Designing a minibinder against a bacterial glutaredoxin family protein

The target is a bacterial glutaredoxin family protein, with this sequence: MDKKIKMYALSTCIYCQNAKAWFADKNIEYDCVDVDLLEEGKKFSVLKEIKEKVGMVSFPTIFIGDTVIKGYQPEHYKEALGL

The starting binder has this sequence: GKKYYERRFDVPLSDDRTLRITVFYADEDEPKDMFLMLELWENFKDGKRTTIPAYVVEVEDKEEIKELLEAIKKKDEEEIYKIVMRIFNRALSQ

Here is the predicted structure of the unmutated complex.
């Protein structure tokens, strides 16, 4: 099964930039939401959504299929992707 | 419609490090819908960046929401800092 990758990030966060670079360097496509760039109402709804899925919210938070990975953790990304 | 606010409070830790507190809240009659974000900002040659994961918590205690809103209205930055750190210390100790 192809796994969908969704990243929630802040555009100015170095850990988020590192995660984005890791996926780009490996030519892995992913959807990214830079939460700090969202309109105010959308920002609230997204924060609420993330909190409901993962509890305490931190950035980056990356969903690979059904797996949730918090922070810049390349080894966990590889494991979730079966690499 | 519903109005949302962001209030930022920067606490300098050193010449090149700042603790940034951001309070997100809604303009409603009832005290609800509040998130707090804690970031460490550091200076780099290409601008400032956060160097730890940003942590966000929802404020779930109605009395703490009221307390923080009152401090924001008064522009009492020391009280804002005390309340925010109390909430984060509690959340991170769990």
């Amino acid at each position: 099964m192809d796994k969908k990758i969704k990243m929630y990030a802040l555009s100015t966060c170095i850990y988020c930039q590192n995660a984005k670079a890791w996926f780009a360097d490996k030519n892995i496509e992913y959807d990214c939401v830079d939460v700090d760039l969202l309109e105010e109402g959308k920002k609230f709804s997204v924060l609420k959504e993330i909190k409901e899925k993962v509890g305490m919210v931190s950035f980056p938070t990356i969903f690979i299929g059904d797996t949730v990975i918090k922070g810049y953790q390349p080894e966990h990304y590889k494991e979730a992707l079966g690499l | 419609g519903k109005k949302y606010y962001e209030r930022r409070f920067d606490v300098p830790l050193s010449d090149d490090r700042t603790l940034r507190i951001t309070v997100f809240y809604a303009d409603e009659d009832e005290p609800k819908d509040m998130f707090l974000m804690l970031e460490l900002w550091e200076n780099f040659k290409d601008g400032k960046r956060t160097t730890i994961p940003a942590y966000v918590v929802e404020v779930e205690d109605k009395e703490e929401i009221k307390e923080l809103l009152e401090a924001i209205k008064k522009k009492d930055e020391e009280e804002i800092y005390k309340i925010v750190m109390r909430i984060f210390n509690r959340a991170l100790s769990q």

Every structure and outcome here is a model's prediction, and none comes from an experiment.

The first mutant changes tryptophan 41 to histidine, phenylalanine 44 to lysine, proline 53 to tryptophan and alanine 54 to tryptophan. In the starting binder, our first parent, Trp41, Phe44 and Pro53 rest against the target's Thr12, Ile14 and Tyr15 respectively, while Ala54 forms a backbone hydrogen bond with its Phe59. Should these substitutions go forward?

Prediction: No, they seem to undermine binding. Trp54 lies against the target's Leu10, Cys13 and Phe59, but the other new residues find no stable contact. The binder shifts and loses its backbone bonds at positions 54 and 56, perhaps because the added bulk crowds its fourth strand.

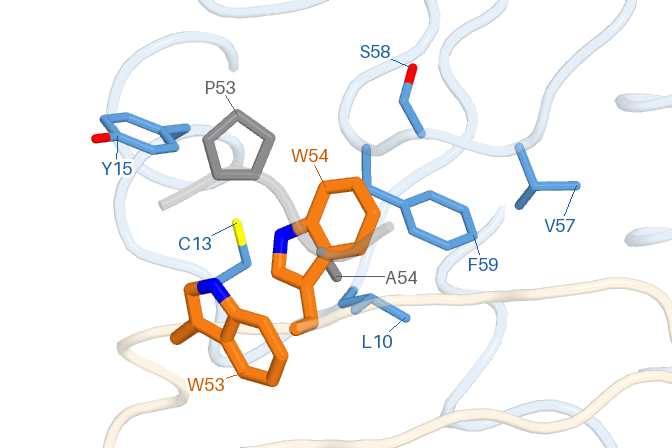
Alanine 54 to tryptophan and proline 53 to tryptophan near the target's Leu10, Cys13, Tyr15 and Phe59, with old side chains gray, new ones orange and target residues blue. In every panel, a dashed line is a polar contact in that particular model; some don't hold up in repeat predictions, and the text doesn't count them.

On that fourth strand, Ile52 grazes the target's Cys13 and Tyr15, and Val56 meets its Val57 through both packing and a backbone hydrogen bond. What happens with isoleucine 52 to leucine and valine 56 to alanine?

Prediction: Binding probably improves, and this mutant becomes the parent. Both positions keep their contacts, while the binder's Met37 reaches the target's Phe59 and Tyr55 reaches its Met56. A smaller residue at 56 may let the strand settle closer, though neither substitution is tested alone.

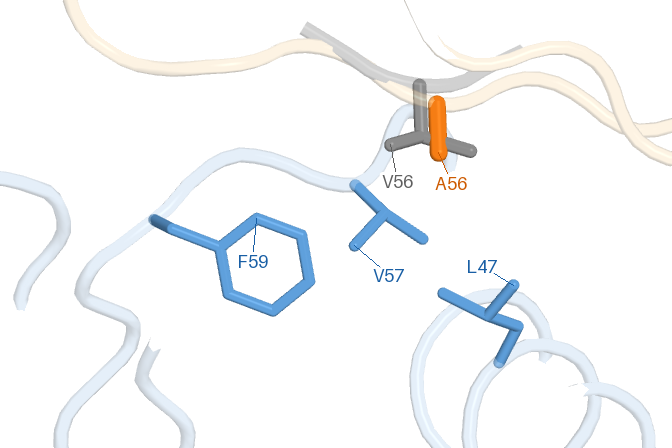
Valine 56 to alanine, with the target's Leu47, Val57 and Phe59.

Further along the strand, Glu58 leans on the target's Lys48 and forms salt bridges with Lys48 and Lys51, despite the like charge of the target's nearby Glu52. Does glutamate 58 to aspartate make a better binder?

Prediction: No, a much poorer one. Asp58 pairs with Lys51 but loses Lys48. The charge is the same, so the likely problem is reach: aspartate is one carbon shorter.

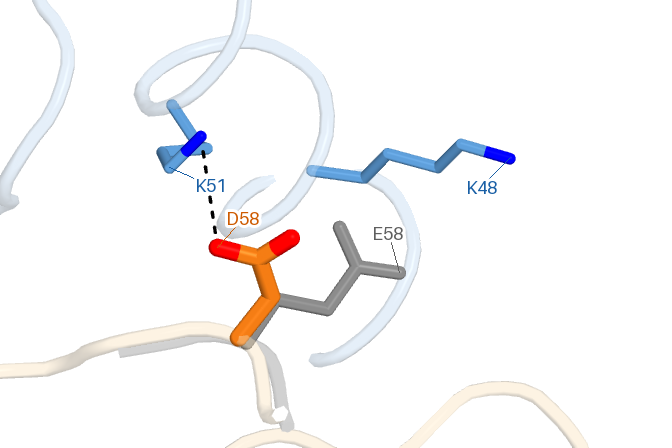
Glutamate 58 to aspartate, with the target's Lys48 and Lys51.

Glu39, on the binder's third strand, brushes the target's Leu10, and Pro53 sits against its Tyr15. Do glutamate 39 to valine and proline 53 to tyrosine hold the target more firmly?

Prediction: No, less firmly. Val39 still only brushes Leu10, Tyr53 has no lasting contact, and the binder's Trp41 leaves the target's Thr12. Like tryptophan earlier, tyrosine fails to replace proline's packing, suggesting that a compact ring fits better here, although Val39 may share the blame.

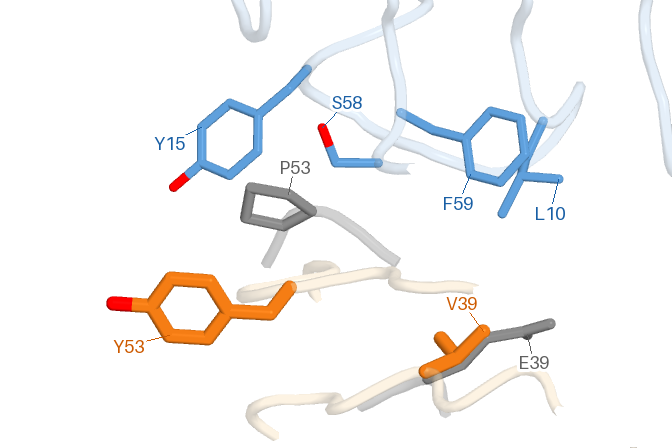
Proline 53 to tyrosine and glutamate 39 to valine, with the target's Leu10, Tyr15, Ser58 and Phe59.

The binder's Leu52 makes only glancing contact with the target's Cys13 and Tyr15. Would leucine 52 to phenylalanine be preferred over the parent?

Prediction: No, neither binds better, so leucine stays. Phe52 merely skims Tyr15, and the larger ring apparently finds nothing to fill.

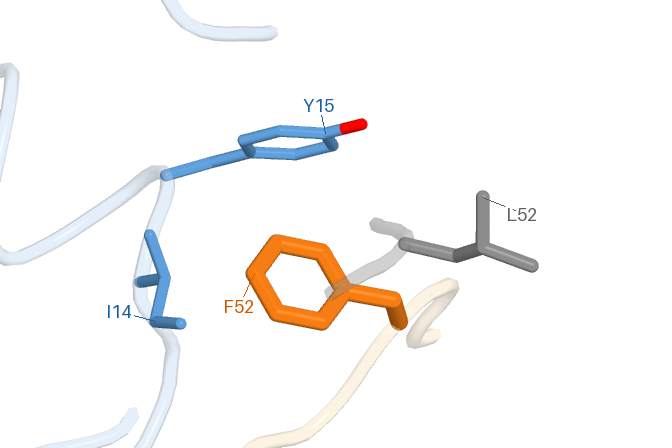
Leucine 52 to phenylalanine, with the target's Ile14 and Tyr15.

The parent's Glu58 bridges the target's Lys48 and Lys51. How does glutamate 58 to glutamine alter recognition of the target?

Prediction: Recognition worsens. Gln58 lies against Lys51 but forms no salt bridge. Glutamine has the length without the charge and aspartate the charge without the length, so this site appears to need both.

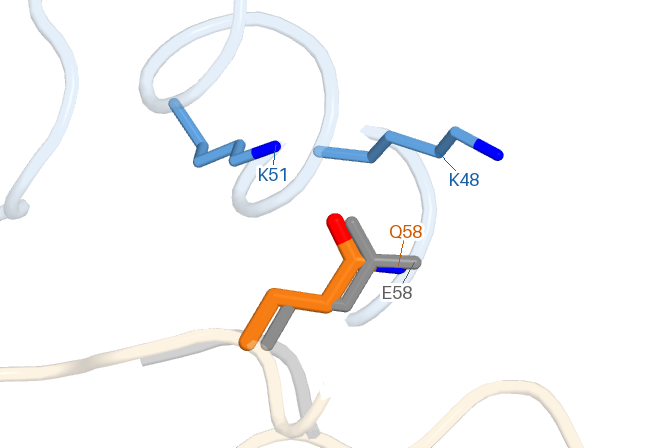
Glutamate 58 to glutamine, with the target's Lys48 and Lys51.

Another mutant combines tyrosine 4 to phenylalanine, threonine 51 to valine, tyrosine 55 to aspartate and glutamate 70 to aspartate. Tyr4, in a loop, covers the target's Glu40, Gly41 and Phe44. Thr51 makes a backbone hydrogen bond to its Tyr15, Tyr55 lies on its Met56 and Ser58, and Glu70 has no regular partner. Is this set worth carrying forward?

Prediction: No, it seems to weaken binding. Phe4 keeps tyrosine's contacts and Asp70 stays uninvolved, but Val51 loses the hydrogen bond and Asp55 hardly reaches the target. Trading a ring on methionine for a small charged group is a plausible cost, though not an isolated one.

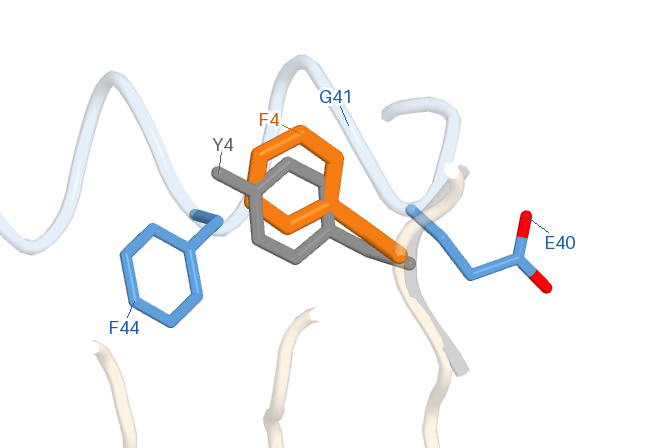
Tyrosine 4 to phenylalanine, with the target's Glu40, Gly41 and Phe44.

The binder's Ala54 pairs with the target's Phe59, backbone to backbone. What becomes of binding with alanine 54 to glycine?

Prediction: It probably improves, making this mutant the parent. Gly54 keeps the bond, the binder's Thr51 gains backbone hydrogen bonds with the target's Thr12 and Ile14, and Met37 meets its Leu47. Removing the methyl group may give the strand room or flexibility to fit the target's loop.

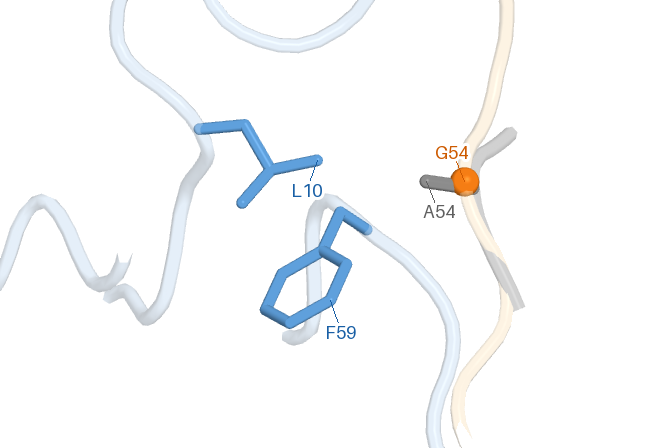
Alanine 54 to glycine, with the target's Leu10 and Phe59.

In this parent, Tyr4 rests on the target's Phe44, and Thr51 supplements its backbone bonds with a further hydrogen bond to the target's Thr12. Do tyrosine 4 to phenylalanine and threonine 51 to valine give a better binder?

Prediction: No, a poorer one. Phe4 adds contact with the target's Glu40 and Gly41. Val51 bonds through its backbone to the target's Tyr15, while the binder's Thr50 takes over the pairing with Thr12 and Ile14. This slip by one residue may explain the loss.

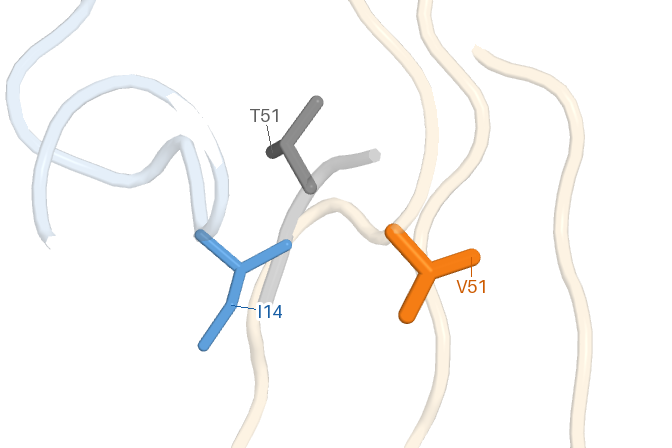
Threonine 51 to valine near the target's Ile14, with the old binder laid onto the new pose.

Now take tyrosine 4 to asparagine, phenylalanine 35 to tyrosine, phenylalanine 44 to methionine and glutamate 58 to asparagine. Tyr4 touches the target's Phe44, and Phe35, on the third strand, spans its Phe44, Leu47, Lys48 and Lys51. Glu58 pairs with those lysines, while the binder's own Phe44 has no consistent contact. Is the target held more firmly?

Prediction: No, far less firmly. The mutant has no reliable placement on the target, so its contacts cannot be read. Losing the charge at 58 probably contributes, as it did with glutamine.

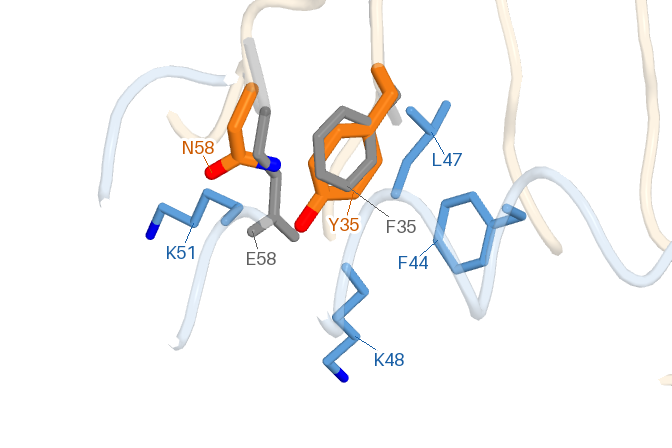
Phenylalanine 35 to tyrosine and glutamate 58 to asparagine, with the target's Phe44, Leu47, Lys48 and Lys51.

Phe24, on the binder's second strand, contacts the target's Lys43 and Leu47. Thr50 skims the target's Thr12 and Ile14, Thr51 hydrogen-bonds to them, and Ile87, in a helix, has no stable contact. Would a mutant with phenylalanine 24 to leucine, threonine 50 to valine, threonine 51 to valine and isoleucine 87 to valine be preferred?

Prediction: Yes, it binds better and becomes the parent. Leu24 lies against the target's Glu40, Lys43 and Phe44, Val50 touches only lightly, and Val87 stays uninvolved. This time Val51 keeps the backbone bonds to Thr12 and Ile14 and also nestles against Thr12 and Cys13. Valine's effect at 51 may therefore depend on its neighbours, but no single substitution can take the credit.

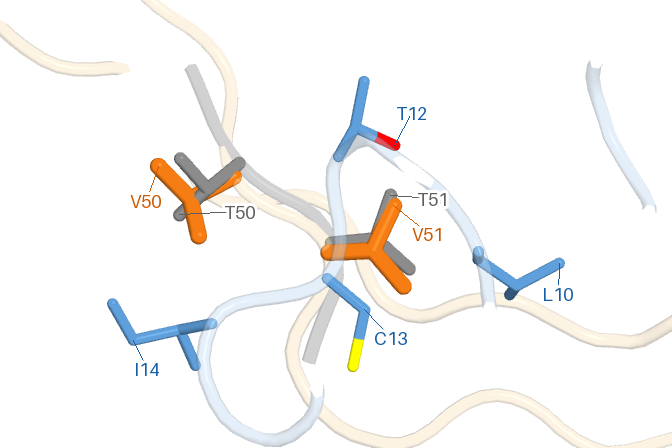
Threonine 51 to valine and threonine 50 to valine, with the target's Leu10, Thr12, Cys13 and Ile14.

Ala26 sits in a binder loop without lasting target contact. How does alanine 26 to glutamate affect recognition?

Prediction: Recognition worsens. Glu26 just grazes the target's Phe44. The binder's Asp33 gains a salt bridge to the target's Lys48, while Ala56 loses its packing on Val57 and Glu58 shifts its packing from Lys48 to Lys51. These mixed changes offer no clear explanation.

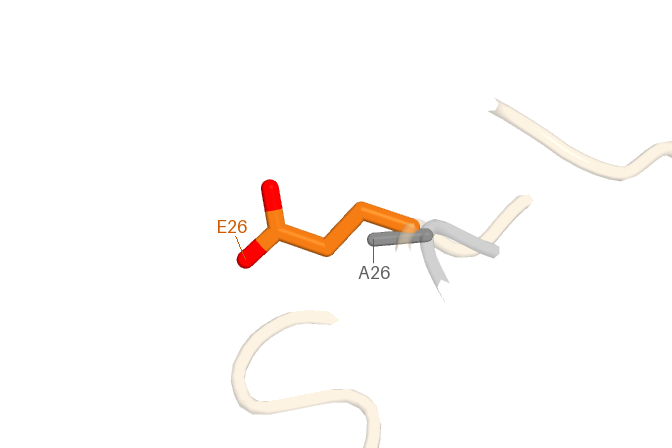
Alanine 26 to glutamate, with no target residue close enough to be drawn.

The parent's Tyr4 lies across the target's Glu40, Gly41 and Phe44. Should tyrosine 4 to phenylalanine go forward on its own?

Prediction: It is optional, since binding seems unaffected, and tyrosine stays. Phe4 makes the same contacts, so the hydroxyl looks dispensable. That points to Val51 as the likelier culprit when the two were paired earlier.

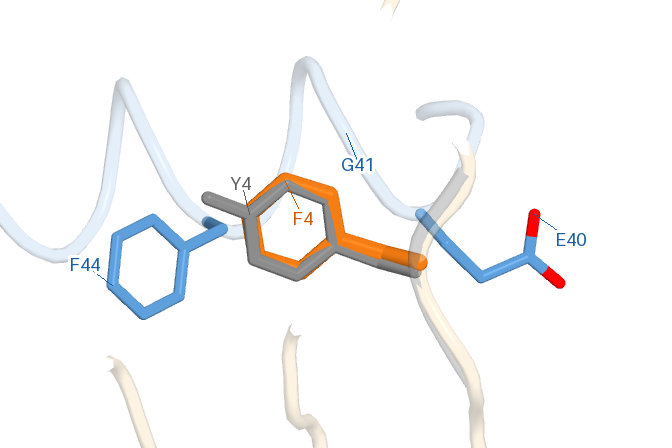
Tyrosine 4 to phenylalanine, with the target's Glu40, Gly41 and Phe44.

The binder's Tyr4 and another loop residue, Asp33, both touch the target's Phe44. What happens with tyrosine 4 to leucine and aspartate 33 to tyrosine?

Prediction: Binding probably deteriorates sharply. Tyr33 contacts the target's Phe44 and Lys48, but Leu4 keeps only Glu40 and Gly41, and the binder's Leu24 loses Glu40. Position 4 may need an aromatic ring to reach Phe44, though the bulk at 33 could also be responsible.

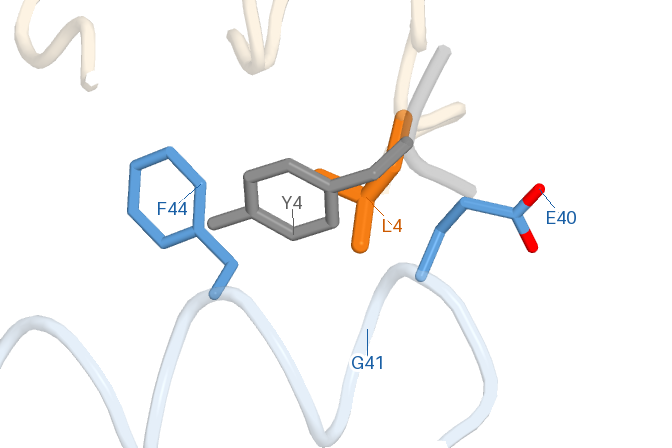
Tyrosine 4 to leucine, with the target's Glu40, Gly41 and Phe44.

The binder's Phe35 spreads over Phe44, Leu47, Lys48 and Lys51 on a target helix. Does phenylalanine 35 to isoleucine make a better binder?

Prediction: No, a far poorer one. Ile35 retains the other contacts but loses Lys51. Being hydrophobic is apparently not enough, and a broad, flat ring probably covers this surface better than a short, branched side chain.

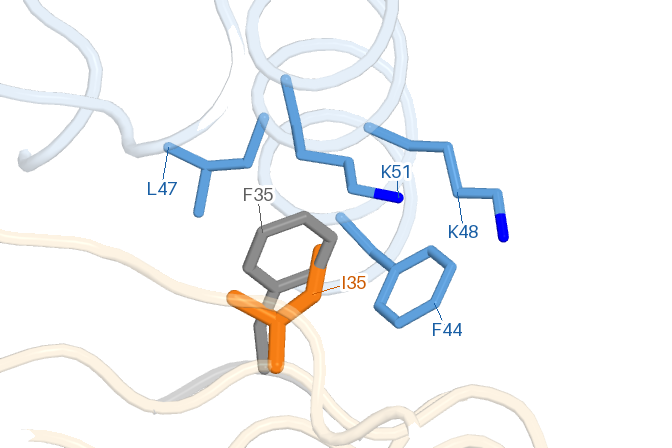
Phenylalanine 35 to isoleucine, with the target's Phe44, Leu47, Lys48 and Lys51.

Glu67, in the binder's first helix, has no regular partner on the target. Does glutamate 67 to glutamine tighten the hold?

Prediction: No, the target is held about as firmly, and the parent stays. Gln67 is equally uninvolved, so the charge here seems to matter little.

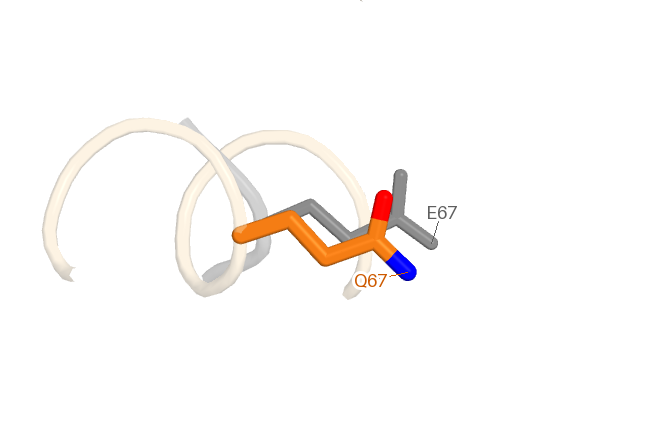
Glutamate 67 to glutamine, with no target residue close enough to be drawn.

Tyr4 covers the target's Glu40, Gly41 and Phe44, whereas Glu28, in a binder loop, makes no stable contact. Would tyrosine 4 to phenylalanine with glutamate 28 to aspartate be preferred over the parent?

Prediction: No, the two are about level, so the parent is kept. Phe4 again preserves the ring's contacts, and Asp28 engages nothing.

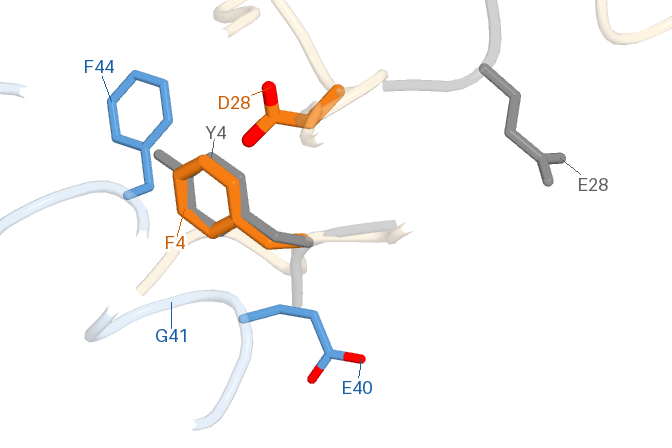
Tyrosine 4 to phenylalanine and glutamate 28 to aspartate, with the target's Glu40, Gly41 and Phe44.

Lys73, in the binder's first helix, has no consistent contact with the target. How does lysine 73 to arginine alter recognition?

Prediction: Recognition is essentially unchanged, and lysine stays. Arg73 keeps the charge and finds no partner. The binder's Glu58 adds packing on the target's Lys51, without evident benefit.

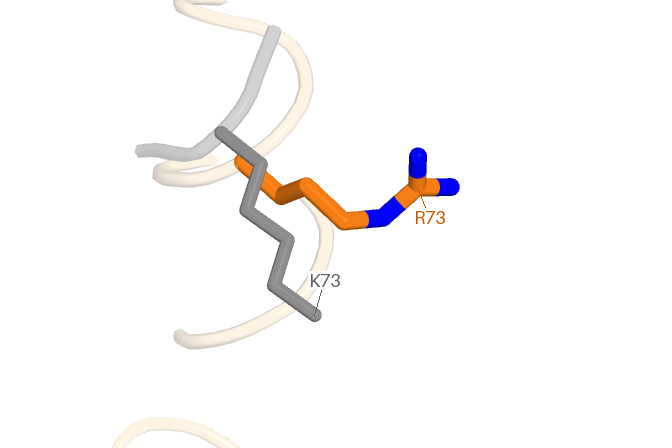
Lysine 73 to arginine, with no target residue close enough to be drawn.

The best design carries Leu24, Val50, Val51, Leu52, Gly54, Ala56 and Val87. It is predicted to bind far better than the starting binder, with a confidently modelled interface.

Its sequence is: GKKYYERRFDVPLSDDRTLRITVLYADEDEPKDMFLMLELWENFKDGKRVVLPGYAVEVEDKEEIKELLEAIKKKDEEEIYKIVMRVFNRALSQ

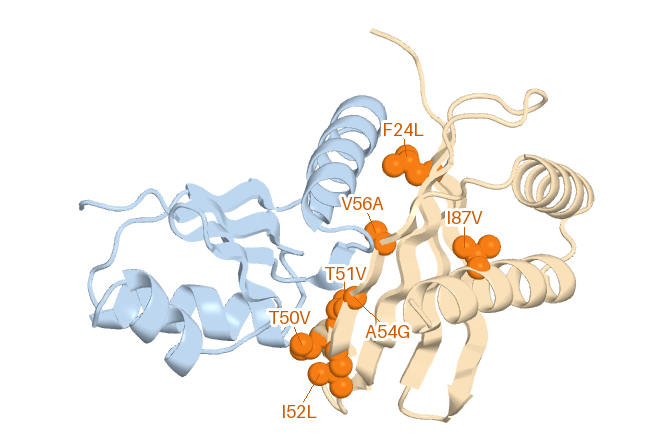
The whole final complex, with the target pale blue, the binder pale orange and side chains that differ from the start as orange spheres.

The predictions favor a binder whose fourth strand lies close along the target, with backbone hydrogen bonds from position 51 to the target's Thr12 and Ile14, from 54 to its Phe59 and from 56 to its Val57. Small side chains suit this strand, with glycine at 54 the clearest case and alanine at 56 supported only alongside Leu52. Proline at 53 and tyrosine at 55 supply packing on the target's Tyr15 and Met56. Valine at 51 is favored only in the company of Leu24, Val50 and Val87.

Against the target's helix, the predictions favor phenylalanine at binder position 35, either tyrosine or phenylalanine at 4, and glutamate at 58, long enough and charged to pair with the target's Lys48 and Lys51. They argue against shortening or neutralising Glu58, swapping Phe35 for isoleucine or placing glutamate at 26 and, less certainly, against large rings at 53 and 54 or losing the ring at 4. Conservative substitutions at 28, 67 and 73 are expected to make little difference.